The starting design is an 88-residue minibinder set against an SDR family oxidoreductase from the Asgard group, or possibly one domain of it.

Target: MDLKLKGKTAIVTGGASGIGRQACLDFTEEGANVVIADINEEGAKQVAQEIENKGGKALAMKCDVRSTEEVKATVQQCMDTFGSVDILICNAGILRDNMIHKMPEDDYDLVLDVNLKGYWRFCKEVIPIMKKQKYGKVVMISSMAYKGNRGQSNYATAKAGVVGLCKTLAQEVGYLGITCNTIAPGLVHTALTDYFVKDEKLRTEIEKGLILVRQPEVGIKLGTTKDISNAILFFSSDVSSYITGEVLQVAAGRKM

Starting design: GSFSMREIMEAFFNGESGMSDEEIEEQFKEFIKEYLEEFDEDPEEILLDLALNFIESLENFMNETNEKDPEKKERFTQLFLNAMREAR

Co-folded model of the target and the binder:
Amino acid sequence: MDLKLKGKTAIVTGGASGIGRQACLDFTEEGANVVIADINEEGAKQVAQEIENKGGKALAMKCDVRSTEEVKATVQQCMDTFGSVDILICNAGILRDNMIHKMPEDDYDLVLDVNLKGYWRFCKEVIPIMKKQKYGKVVMISSMAYKGNRGQSNYATAKAGVVGLCKTLAQEVGYLGITCNTIAPGLVHTALTDYFVKDEKLRTEIEKGLILVRQPEVGIKLGTTKDISNAILFFSSDVSSYITGEVLQVAAGRKM
Amino acid sequence: GSFSMREIMEAFFNGESGMSDEEIEEQFKEFIKEYLEEFDEDPEEILLDLALNFIESLENFMNETNEKDPEKKERFTQLFLNAMREAR
């Protein structure tokens, strides 16, 4: 199946690491241009260099999603460099977990400002462009924590709020063929998870939560950034053009 | 009370606190103990929640601060794992 992403332009927030980094790599492997927006400027430049070494086109932008000015500058530079914003991946996020009685108000405010309002700030700047183009794909990265998680009254609130934001925008722009969808990732493999799955008791608890069992020759059966990125690219392509306002859990059945 | 996960990370990675690895590990033990004492659930379920919080928080912290030292990451992670095992 050809996703027909060649020549499209994607802005990926949180693009310097993790899921965002993998999405940037996968978009450019499919022939899309990417703007890598991240507060970590050095990390964004490293991803851009990696893409350029493979013959792809990327633009690294230092962008704190709490800053309206930096969001505007990122979107403007995308337009100046590539001429369109076809795809917006809202993924930038932070964690300040604590039980509610110990959580400083500033940590609650910070997480909502980054993980929820940051998505809103980017959509506020990008949606008018997509409406003028009569084309756009917005993908918002939530988390399975949107269903609730101990210690995450800020994070879970933000990630649930993302679902409401996504569905609202889907209703506002669907008449122009613009889609807005949410992905809720479950557990994602990293080098850090490798240290933890060596603990037999923890591995047992992790595996109890995973309904889907994949290839037994692989050690731990966690999702990968590639698994999440595949869903991102699907929602970013015309093959998903009849899907909008949806929440896709990519979690091997965890917390169904 | 005890330090939060983020405060422990800042103490270890910033170095301004002057805390040794043993002091950092002790902060993890106190953090974990408070969770285990508060909730009357299977300890392994609580420990899983804390491990996932640690993983996600550390990766977020390292990106935010552009911390790249893999040996510091591994050393810090081992302090948490030691504390978790002792809590059992």

The binder's third and fourth helices surround a hydrophobic patch formed by the target's Leu192, Tyr195 and Phe196. Its second helix and the following loop lie against the target's Met99 and Arg150, while the end of its third helix hydrogen-bonds to target loops. Binding has not been measured, and every structure and effect here is a computed prediction.

The first design, A51M + F80R + R88Y, gives a large predicted loss. Originally, binder Ala51 and Phe80 touch the target's Phe196, and binder Arg88 forms a salt bridge with target Asp199. The variant has no reliable pose, so its contacts cannot be read. Crowding or a buried charge near that ring could be responsible, as could losing the salt bridge.

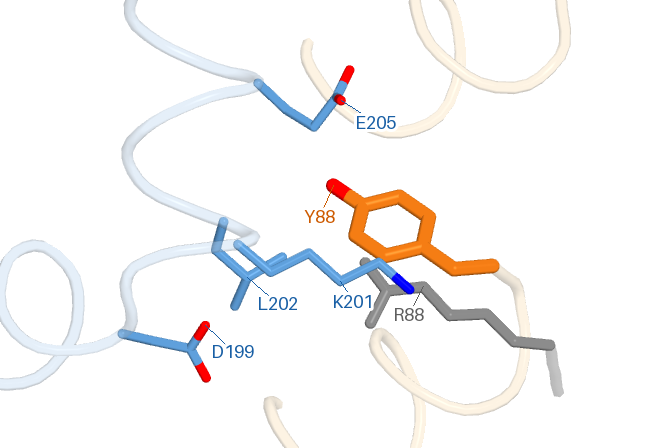
R88Y near target Asp199, Lys201, Leu202 and Glu205, with the old side chain gray, the new one orange and the target's residues blue. Only one of the repeated predictions is pictured each time, with dashes for its possible hydrogen bonds; the discussion ignores those that don't recur across predictions.

With Y35W + E38F + E45K, the modelled interaction gets stronger. Binder Trp35 keeps the tyrosine's contacts with target Met99 and Arg150 and also reaches Gly151. Binder Phe38 rests on the target's Met99 and His101, where glutamate only grazed the histidine. The lysine at 45 removes a like-charge pairing with target Glu205. Broader aromatic cover and less repulsion may both help, though their shares are unknown. This becomes the working design.

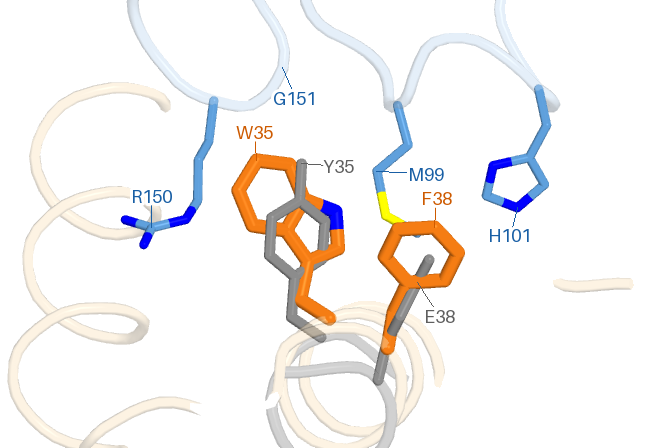
Y35W and E38F with target Met99, His101, Arg150 and Gly151.

Predicted affinity is much lower for I46Q + L52G + R85T. Binder position 46 trades packing against target Arg150 for a hydrogen bond, and position 85 loses a faint contact with target Asp199. Glycine at 52 nearly abandons the target's Leu187 and may loosen the third helix. The binder's Glu41 also loses its salt bridge to target Arg150.

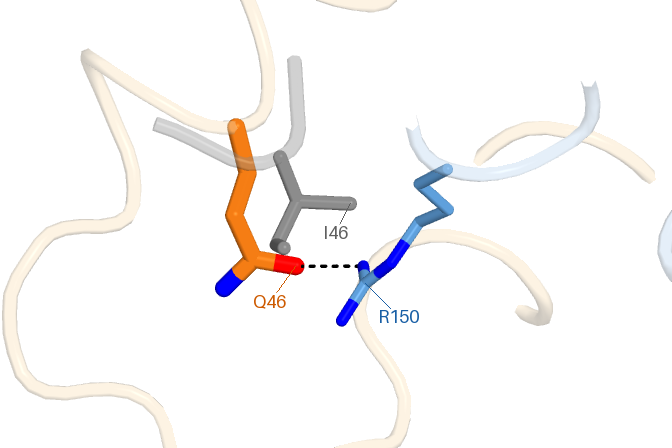
I46Q beside target Arg150.

K45R + I46P is expected to reduce affinity. Binder Arg45 brings a positive charge close to the target's Arg150, and proline at 46 gives up most of the isoleucine's packing on that residue. Repulsion and a distorted helix are both plausible causes.

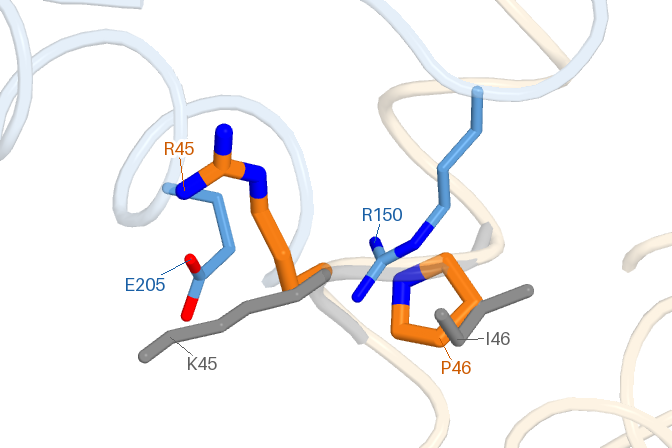
K45R and I46P near target Arg150 and Glu205.

D42Y + L47I brings a large predicted loss. Tyrosine at binder position 42 removes a like-charge pairing with target Glu205 but finds no lasting partner. Isoleucine at 47 brushes target Leu202, just as leucine does. These contacts do not explain so steep a drop.

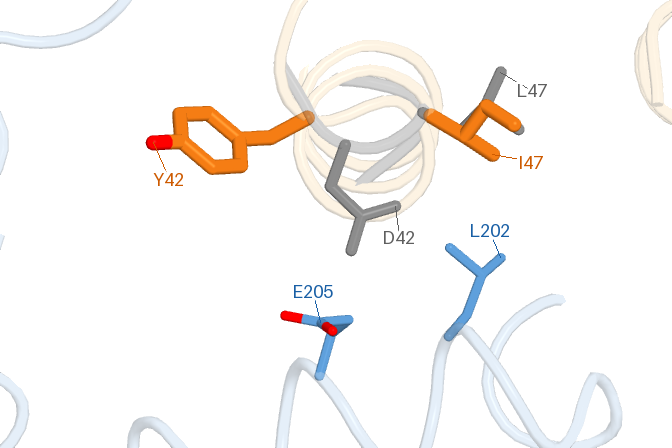
L47I and D42Y near target Leu202 and Glu205.

The modelled interaction gets much weaker with F54P + N60H. Proline removes binder Phe54's contact with target Phe196 and probably disrupts the middle of the third helix. Histidine at 60 keeps the asparagine's hydrogen bond to the backbone of target Gly93, but loses the bond to Leu95 and the packing on Ile94.

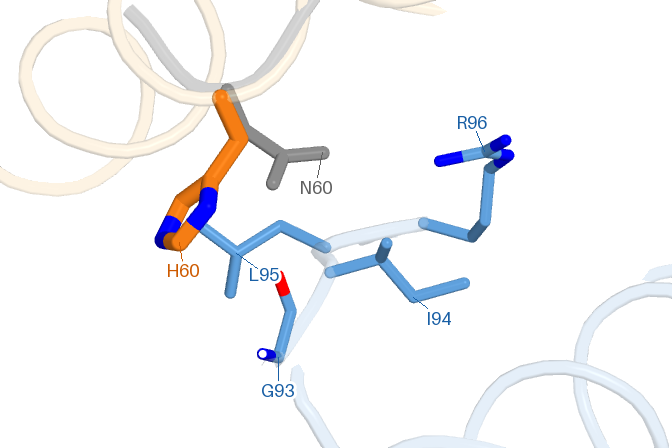
N60H beside target Gly93, Ile94, Leu95 and Arg96.

For E34Y + I55L + K68Q, predicted affinity is lower. Binder position 34 exchanges its salt bridge with target Lys102 for packing and a hydrogen bond to His101. Glutamine at 68 still bonds to target Gln46 but cannot keep the salt bridge with Glu42. Leucine at 55 touches the same target residues as isoleucine, so the missing charge pairs are the more visible cost.

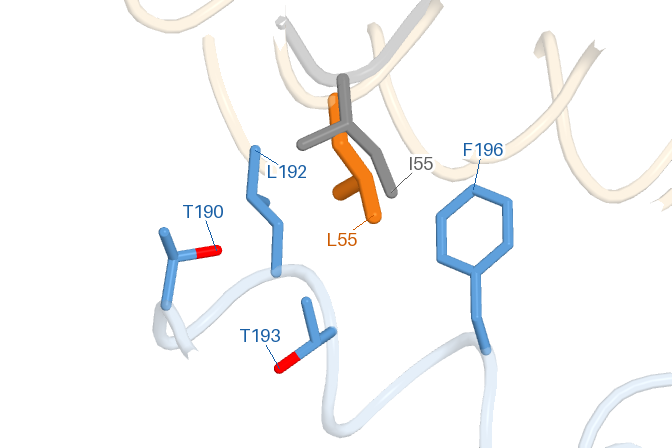
I55L among target Thr190, Leu192, Thr193 and Phe196.

A predicted loss follows S57T + L58E. Binder position 57 makes only glancing contact as either serine or threonine. Glutamate at 58 still lies against the target's Leu192, but a carboxylate likely suits that nonpolar neighbor less than leucine does. The binder's Phe38, Ile46 and Leu48 also lose some packing.

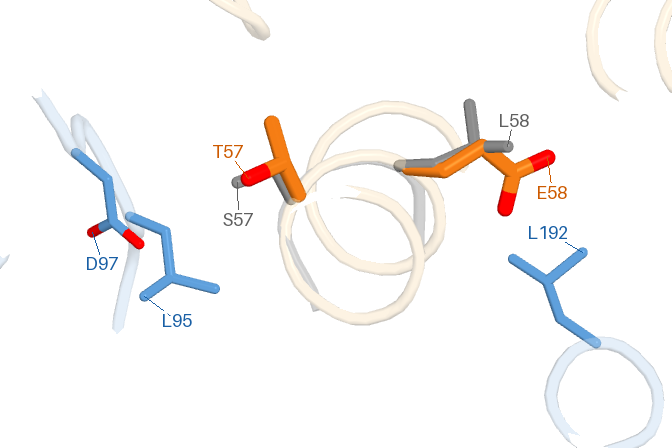
L58E and S57T near target Leu95, Asp97 and Leu192.

R6E + E44Y is expected to reduce affinity. At binder position 6, a like-charge pairing with target Arg96 becomes a salt bridge, which should be favorable in itself. Tyrosine at 44 stays on target Lys201 but leaves Glu205, and binder Leu48 slips off target Leu202. Changes along this edge may outweigh the new charge pair.

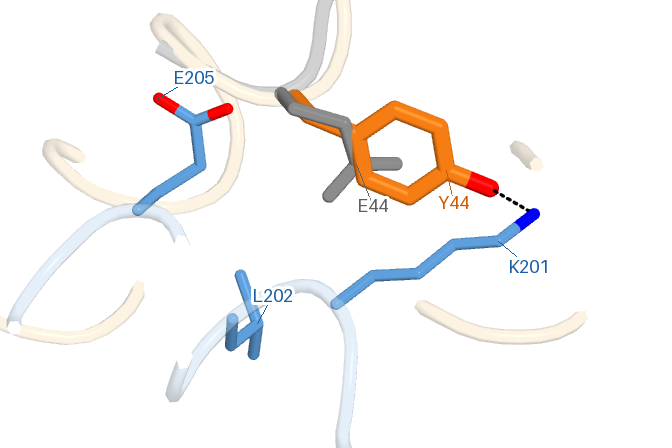
E44Y near target Lys201, Leu202 and Glu205.

D49N + N60S gives a predicted gain. Binder Asn49 replaces a salt bridge to target Arg150 with packing on it and hydrogen bonds to both Asn149 and Arg150. Serine at 60 gives up the asparagine's bonds to the backbone of target Gly93 and Leu95. Meanwhile, binder Asn53 gains a hydrogen bond to target Asn149, and binder Glu56 gains one to target Gln152. The pair may let the third helix settle closer to this polar loop. Both swaps join the working design.

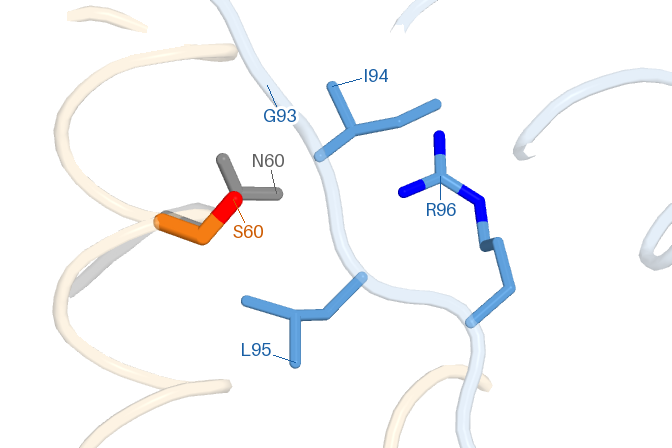
N60S beside target Gly93, Ile94, Leu95 and Arg96.

With E34Y + L48M + T77W, the modelled interaction gets weaker. Binder Tyr34 again reaches target His101 at the price of the Lys102 salt bridge. Methionine at 48 keeps the target's Glu205 and Ile206 but loses Leu202. Tryptophan at 77 touches only target Tyr195, whereas threonine also meets Leu192 and Phe196, suggesting that the ring is too bulky for this spot.

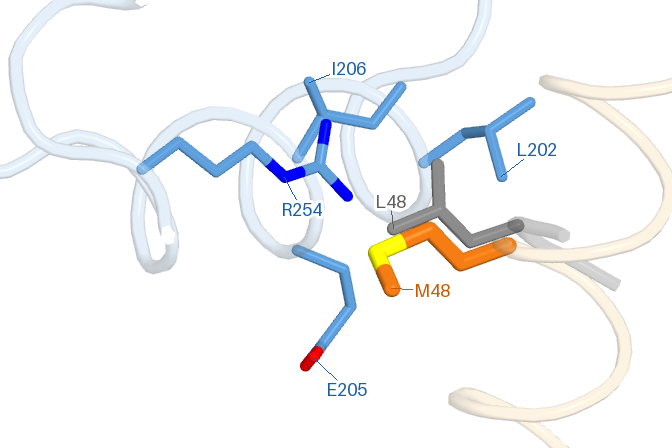
L48M near target Leu202, Glu205, Ile206 and Arg254.

M5L + F39Y + N63A leaves predicted affinity about the same. Binder position 5 has no lasting target contact either way. Tyrosine at 39 keeps the packing on target Met99 and Arg150 and adds a hydrogen bond to the Gly151 backbone. Alanine at 63 loses bonds to target Ser17 and Asn40. The effects may cancel or may each be small, and the swaps are not kept.

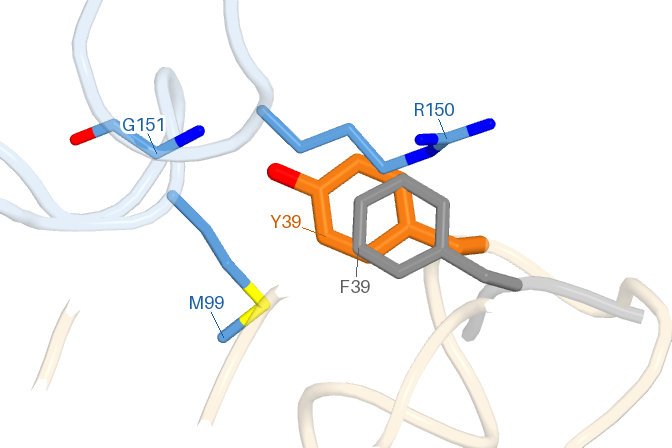
F39Y with target Met99, Arg150 and Gly151.

Predicted affinity is lower with E34H + E44Q + I55Y. Binder His34 contacts target Met99, His101 and Lys102 but forms no salt bridge, and Gln44 largely withdraws from target Lys201 and Glu205. Tyrosine at 55 trades the target's Thr193 for Tyr195. It may crowd its neighbors, since binder Phe54 comes off target Phe196 and binder Glu59 comes off target Thr190.

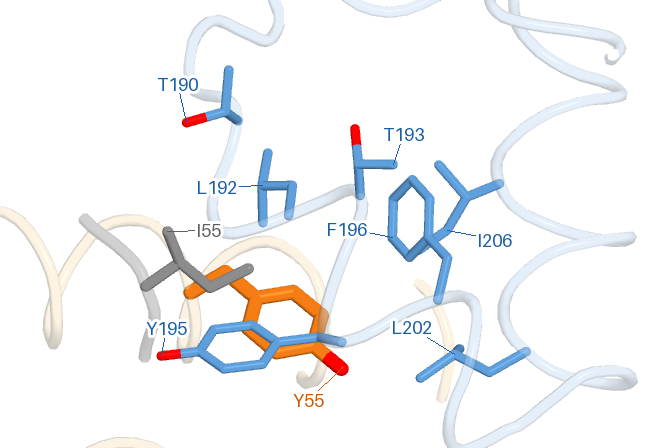
I55Y among target Thr190, Leu192, Thr193, Tyr195, Phe196, Leu202 and Ile206.

K29V + T77V makes no clear difference to the modelled interaction. Binder position 29 stays out of steady contact. Valine at 77, similar in shape to threonine, keeps the target's Tyr195 and Phe196 while losing Leu192, so the hydroxyl appears dispensable. The working design is unchanged.

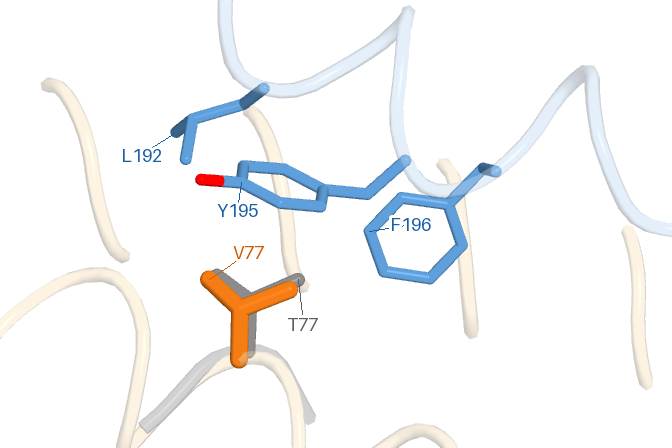
T77V near target Leu192, Tyr195 and Phe196.

E41K + L81M + R88F is expected to reduce affinity sharply. The swaps reverse the binder charge that pairs with target Arg150, alter the leucine resting on target Tyr195 and Phe196, and remove the arginine that pairs with target Asp199. No dependable pose emerges, leaving the cause open, although the other design without binder Arg88 behaves likewise.

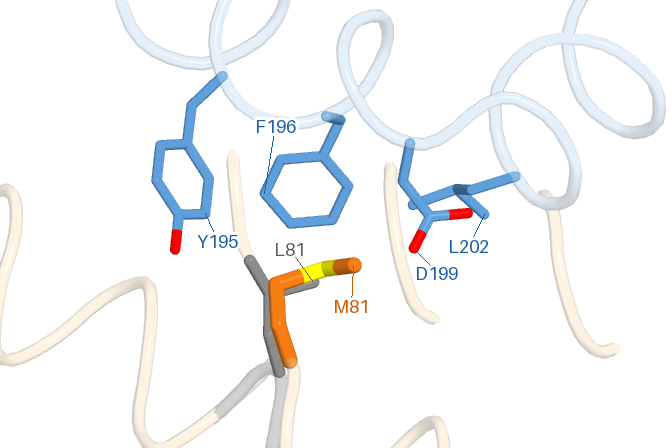
L81M near target Tyr195, Phe196, Asp199 and Leu202.

F54R + F80Y produces a large predicted loss. Both binder phenylalanines sit against target Phe196. Tyrosine at 80 keeps that contact, but arginine at 54 makes no stable contact with the target. Together with the proline result, this suggests that position 54 needs a hydrophobic side chain, though neither swap is tested alone.

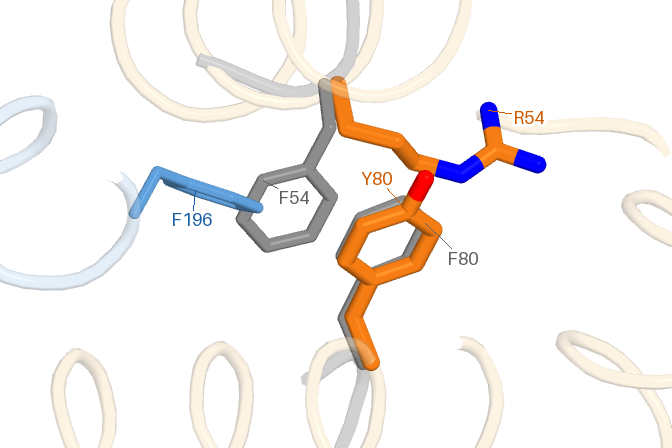
F54R and F80Y beside target Phe196.

The best design overall carries Y35W + E38F + E45K + D49N + N60S. Its predicted affinity is higher than the starting design's, and its interface is modelled with confidence.

Final design: GSFSMREIMEAFFNGESGMSDEEIEEQFKEFIKEWLEFFDEDPEKILLNLALNFIESLESFMNETNEKDPEKKERFTQLFLNAMREAR

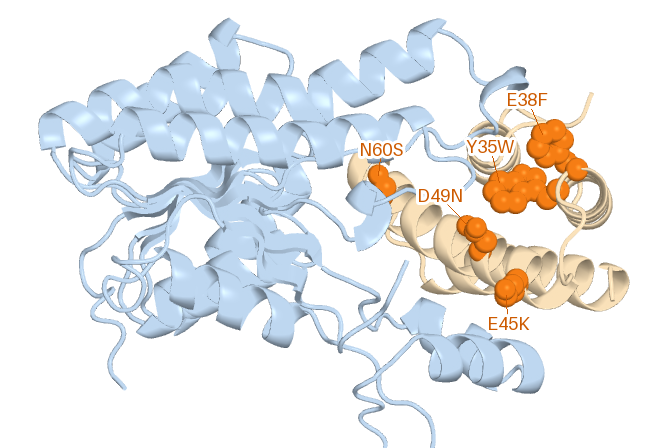
The whole final complex, with the target pale blue, the binder pale orange and the side chains that differ from the start as orange spheres.

The predictions favor close nonpolar packing around the target's Leu192, Tyr195 and Phe196. The binder supplies it through Phe54, Ile55, Leu58, Phe80 and Leu81, with a compact threonine or valine at 77. Binder Leu48 and Leu52 extend this surface toward target Leu202, Ile206 and Leu187. Around the target's Met99, His101 and Arg150, the favored binder residues are aromatics at 35, 38 and 39 and isoleucine at 46. Neutral polar groups at binder positions 49 and 53 suit the target's Asn149 loop, accompanied by a small serine at 60.

At the rim, the predictions favor keeping binder Glu34, Glu41 and Arg88 opposite target Lys102, Arg150 and Asp199. They disfavor proline or glycine in the third helix, charges within the hydrophobic patch, and large rings at binder positions 55 and 77. Because every design combines swaps, each preference for a single position remains an inference.